Q: The target is nuclear protein SET from Alphaproteobacteria, possibly one domain of it: MKITIKDSPLHGLGVFAVEDIAAGSTIERCFYLVIDDDDLQSTNRLNDYLFTSPDDPNDYLCVMGCGMVYNHGNPANAEWQIDDDDNRFVRFSALCDIKASTEILHDYGADYWTTRAET

The starting design is a 66-residue minibinder: DRPEYSPEEEEELLRRSLRSALREARQDGVSEGEVRAAEARARRRFSTRYEVRRAVKREIRAKAGR

The predicted pose of the binder on its target:
Amino acid sequence: MKITIKDSPLHGLGVFAVEDIAAGSTIERCFYLVIDDDDLQSTNRLNDYLFTSPDDPNDYLCVMGCGMVYNHGNPANAEWQIDDDDNRFVRFSALCDIKASTEILHDYGADYWTTRAET
Amino acid sequence: DRPEYSPEEEEELLRRSLRSALREARQDGVSEGEVRAAEARARRRFSTRYEVRRAVKREIRAKAGR
């Protein structure tokens, strides 16, 4: 168990390293569900936590485990992607060495559609 | 209409969308073969990626009992 959920000084709850995590290593593999945008409503609290699918801008991912608890940060020390080795999971991985007790923060991972819209 | 993408880019975007649909299907116990058959039917009826995507998802949901 490399991680735990605690109060975050940044926002609400956050995910923190319990032990040192080496750069490039897997932090967590999270099961997820694909959610069609047509099944959502704009006032749904879940909308604020879903991830944008890297494969279809009209799909979202409901990421389980601690997946929707990780806070966004700049600079980020973690990233996520659909696991290339096992697409049943989203894989969170360390971008750098993460010391024990450090909050794990991700940034614009697989949001290709947002980047494209900005150009 | 509003062709923001070339035909080749549209096809790639559709293939990516269908990859997402395959993941949804797997989660619901719908086989890849069933999804590919749905894709073939949708491509005979429709020319836009949004229409093809929507038709495929409807078949996945029907096969899953949703």

Where does it sit?

A: Its first and third helices face an acidic patch on the target: D36 to D39, and loop residues D55, D56 and D59. The site also includes the target's Y32 to V34 strand, I82, N87 and R88. All structures and binding outcomes here are predictions, with no measurements behind them.

Q: Step one makes four binder swaps: E to D at position 12, E to F at 39, R to Y at 49 and R to A at 54. True or false: binding weakens.

A: False, it is predicted to strengthen, and this becomes the working design. R49 has no steady contact, whereas Y49, in helix three, packs against target D56 and hydrogen-bonds to it and N58. Binder L13 also moves from target W113 to P57. The other swapped positions make no lasting contact, so tyrosine's ring and hydroxyl plausibly help, though no swap is tested alone.

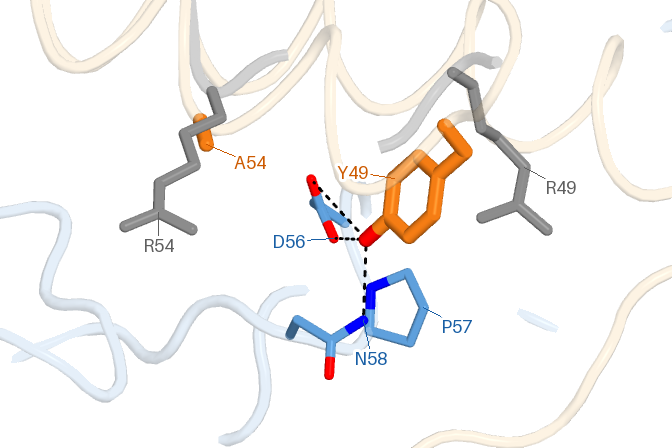
R to Y at 49 and R to A at 54 near target D56, P57 and N58, with old side chains gray, new ones orange and target residues blue. In every panel, a dashed line is a polar contact in that particular model; only those that persist from model to model count as bonds in the text.

Q: Do S to M at 17 and K to R at 57 do anything to binding?

A: Yes, they are predicted to weaken it. Methionine cannot replace serine's hydrogen bond to target D56 and only grazes it. Arginine keeps lysine's salt bridge to target D59 but trades D36 for D56. Either could contribute; the working design stays.

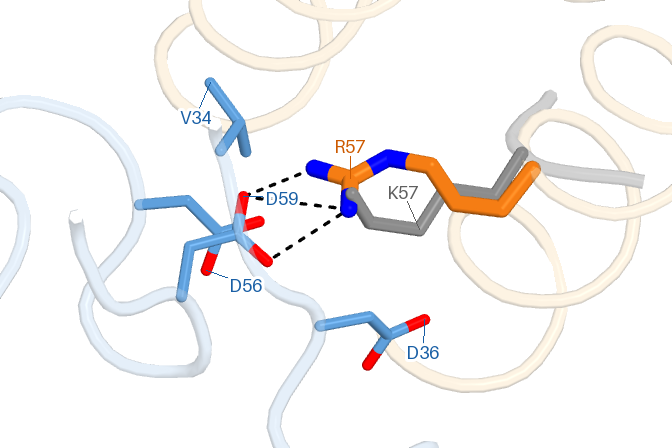
K to R at 57, with target D36, D56 and D59.

Q: How do D to L at 12, R to Q at 15, S to Y at 20 and R to M at 23 affect recognition?

A: Predicted recognition suffers badly, with no reliable placement on the target. In the working design, S20 hydrogen-bonds to target D59 and R23 rests against N87. Tyrosine may be too bulky at 20, but four swaps share the suspicion.

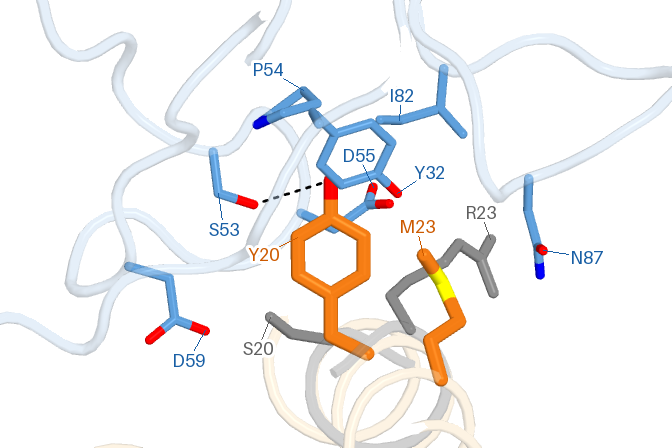
S to Y at 20 and R to M at 23, with target D55, D59 and N87.

Q: Do Q to F at 27 and R to E at 45 damage the interface?

A: Yes, predicted binding suffers severely, leaving no trustworthy pose. Q27, in helix one, hydrogen-bonds to the backbone of target Y32 and V34 and lies against L33. A phenyl ring cannot make those bonds. R45 has no steady contact, making 27 the likelier cause.

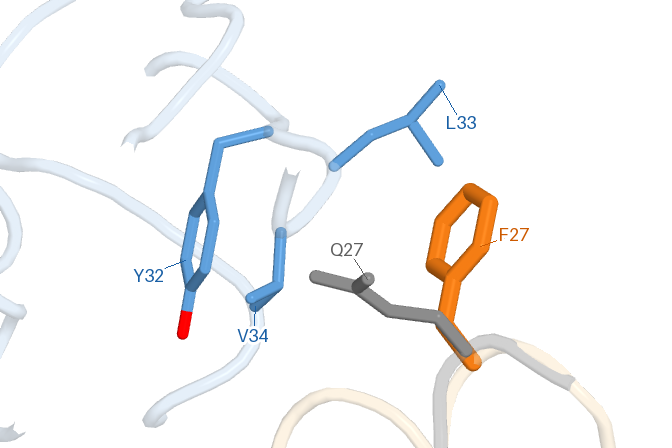
Q to F at 27, with target Y32, L33 and V34.

Q: Would ordering D to Y at 12, R to M at 15, Q to K at 27 and R to K at 53 give me a better binder?

A: No, a much worse one by prediction. K27 keeps the backbone bond to target Y32 but loses V34. K53 still pairs with target D56 and D59, but lacks arginine's contacts with D36 and N58. The pose shifts, and binder S17 and S20 lose their hydrogen bonds. Keeping the charge at 53 does not rescue this combination.

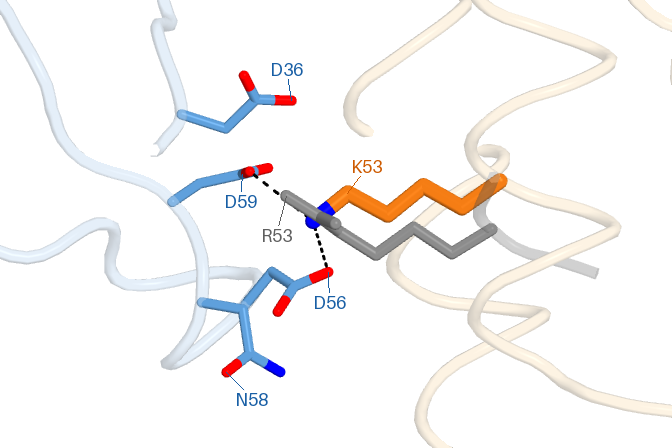
R to K at 53, with target D36, D56, N58 and D59.

Q: D to N at 12 with K to R at 57: good idea or bad?

A: Neither; predicted binding holds steady, and the working design stays. Position 12 remains out of steady contact, and R57 again trades target D36 for D56. This suggests methionine was the greater problem in step two.

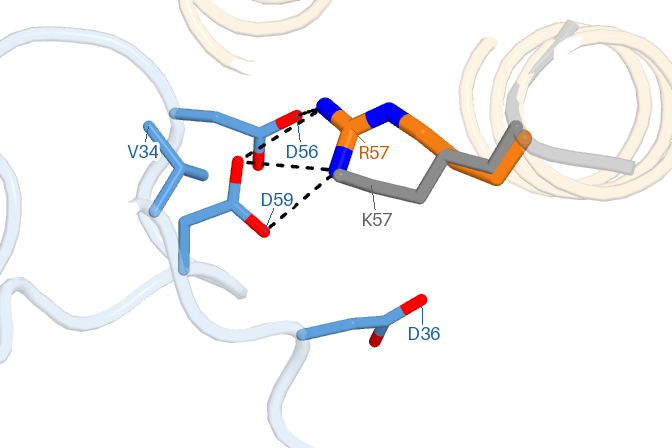
K to R at 57, with target D36, D56 and D59.

Q: True or false: Q to M at 27 with K to R at 57 weakens binding.

A: True, the predicted drop is large. M27 leans on target F31 and forfeits both backbone bonds. R57 behaves as in the neutral step, pointing to the loss of glutamine's amide, which can both donate and accept hydrogen bonds.

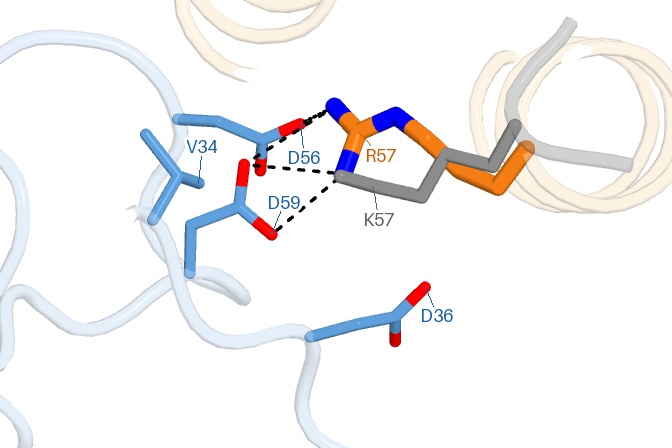
K to R at 57, with target D36, D56 and D59.

Q: Does binding change with S to A at 17, R to M at 26, Q to K at 27 and R to P at 61?

A: Yes, it is predicted to weaken sharply, with no convincing pose. The swaps remove side chains that bond to target D56, N87, the strand backbone, and D36 and D39, respectively. Proline may also disrupt helix three. These effects cannot be separated.

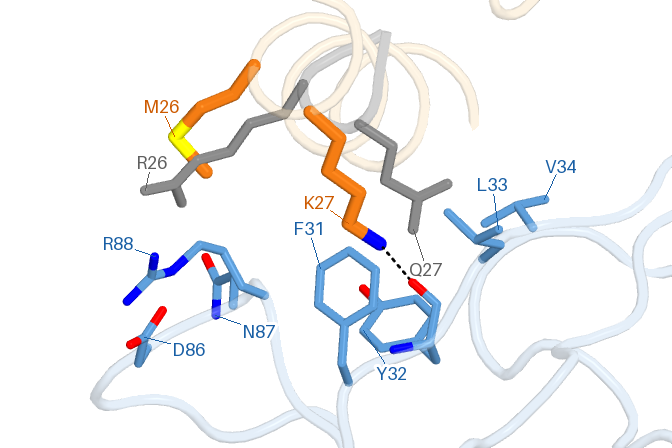
Q to K at 27 and R to M at 26, with target Y32, V34, N87 and R88.

Q: What do E to T at 4 and R to E at 45 do to recognition?

A: Predicted recognition improves, and both swaps enter the working design. Neither position touches the target steadily, before or after. Binder R61 gains a salt bridge to target D38, but the contacts don't explain how these swaps help. E45 being tolerated further implicates F27 in step four.

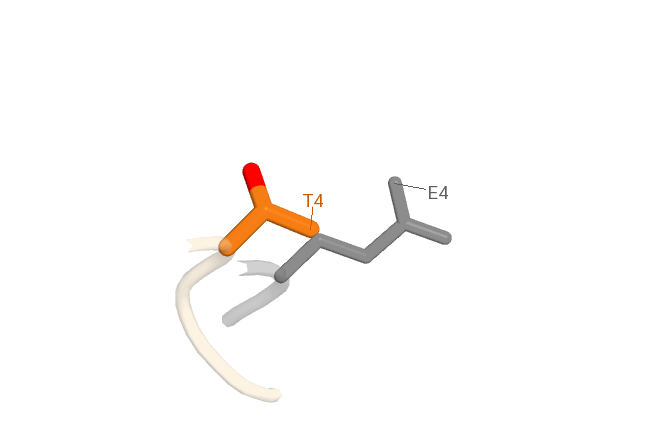
E to T at 4, with no target residue close enough to draw.

Q: Is the interface harmed by R to E at 19 and E to Q at 24?

A: Yes, computed binding falls steeply. R19 forms a salt bridge with target D55, while E19 brings a like charge and hardly reaches it. Q24 keeps glutamate's packing on target V34 and adds a hydrogen bond to D36, though binder R53 switches from D36 to D37. The charge reversal looks the likelier culprit.

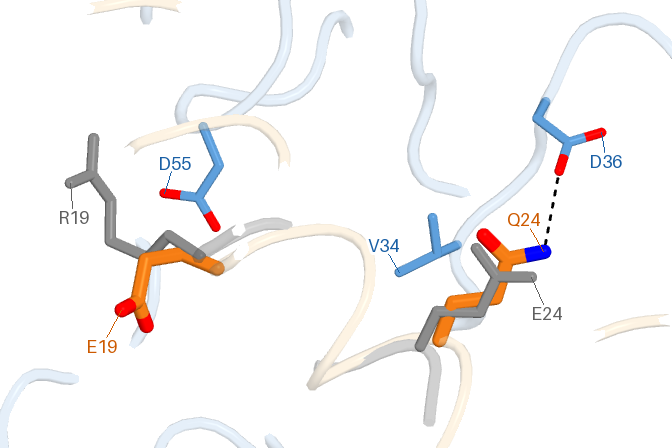
E to Q at 24 and R to E at 19, with target V34, D36 and D55.

Q: Would I get a better binder from E to I at 9, L to R at 13, R to Y at 16 and R to K at 23?

A: No, the prediction is far worse and gives no dependable pose. In the working design, L13 sits against target P57, R16 bonds to the D55 backbone, and R23 now pairs with D55 and touches I82. Disturbing all three may loosen helix one's hold on that loop.

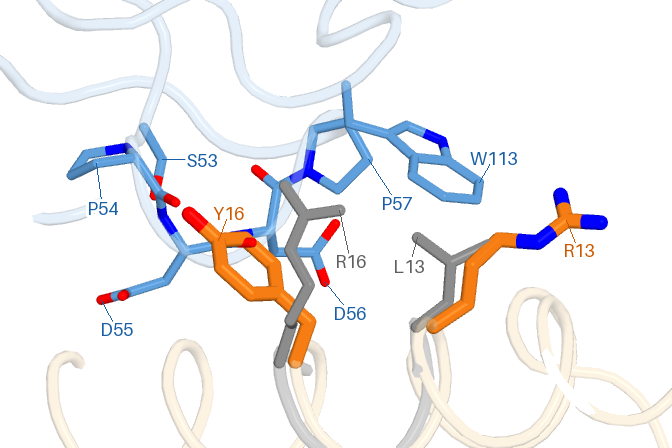
R to Y at 16 and L to R at 13, laid onto the earlier design's pose, with target D55, P57 and W113.

Q: Good idea or bad: R to Y at 16, R to K at 19, R to E at 26 and R to H at 53?

A: Bad; predicted affinity plunges, and the placement is uncertain. Binder R53 bridges target D36, D56 and D59, which a shorter, mostly neutral histidine is unlikely to manage. The arginines facing target D55 and N87 go too, so blame cannot be assigned.

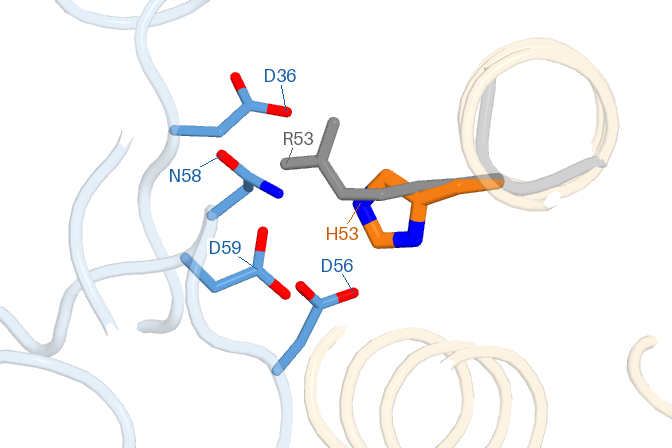
R to H at 53, laid onto the earlier design's pose, with target D36, D56, N58 and D59.

Q: True or false: S to P at 20 and E to G at 24 make a weaker binder.

A: True, far weaker in the prediction, with no credible pose. The side chains contacting target D59 and V34 disappear, and both proline and glycine tend to destabilize a helix.

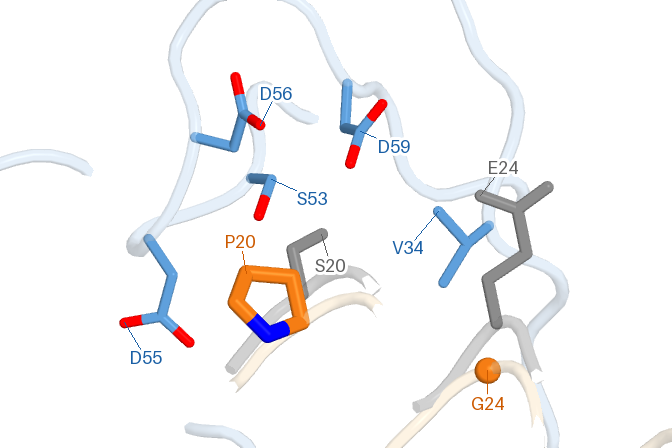
S to P at 20 and E to G at 24, with target V34 and D59.

Q: Is there any effect from R to E at 19, S to N at 20, E to R at 24 and R to Y at 61?

A: Yes, a large predicted loss, without a settled pose. Gone are the positive charges that pair with target D55 and with D36, D38 and D39. That may outweigh any benefit of arginine at 24, and the serine facing target D59 changes too.

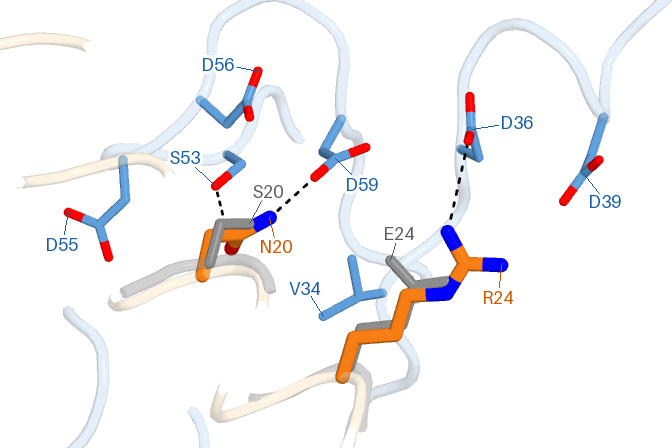
S to N at 20 and E to R at 24, with target V34, D36 and D59.

Q: How does recognition respond to Y to F at 5 and K to R at 57?

A: It is predicted to suffer. Position 5 has no steady contact either way. R57 again exchanges target D36 for D56, and binder R61 loses its bridge to D38. Since R57 appeared in a neutral step, the cause is unclear.

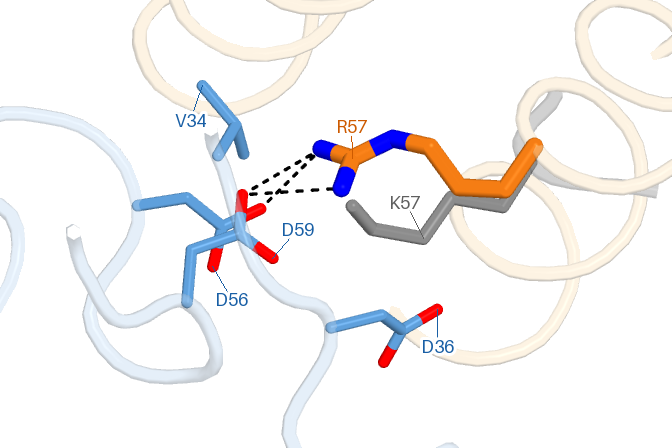
K to R at 57, with target D36, D56 and D59.

Q: Do E to Q at 24, E to A at 34, A to R at 37 and A to E at 62 damage the interface?

A: No, predicted binding benefits, and this becomes the working design. Of these positions, only 24 contacts the target steadily. Glutamine keeps the V34 packing, hydrogen-bonds to D36 and removes a negative charge from an acidic neighborhood, although binder R53 and K57 lose their D36 salt bridges. It plausibly helps, with R19 intact this time, but is not isolated.

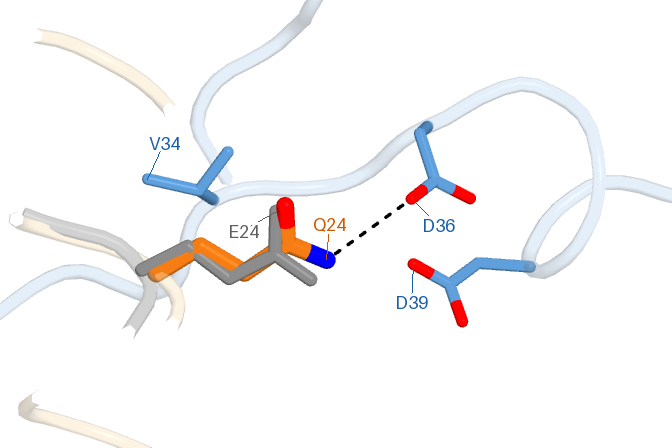
E to Q at 24, with target V34, D36 and D39.

Q: Which design is best overall?

A: That one, combining steps one, nine and sixteen. It has a confidently modelled interface and far better predicted binding than the start: DRPTYSPEEEEDLLRRSLRSALRQARQDGVSEGAVRRAFARARREFSTYYEVRAAVKREIREKAGR

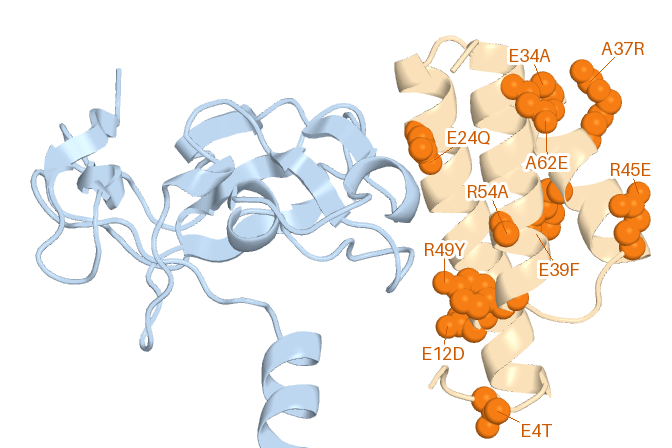
The final complex, with the target pale blue, the binder pale orange and side chains that differ from the start as orange spheres.

Q: What does this target want from a binder?

A: The predictions favor positive side chains facing its aspartates: R19 and R23 at D55, R53 and K57 around D56 and D59, and R61 and R66 along D36 to D39. They also favor well-placed hydrogen bonders: binder R16, small serines at 17 and 20, Y49, Q24 and especially Q27 against the target's strand backbone. Binder L13 supplies nonpolar packing on target P57.

Most of this evidence comes from grouped swaps, but it argues against replacing Q27, putting an acid at 19, stripping interface arginines, or placing proline or glycine in the contacting helices.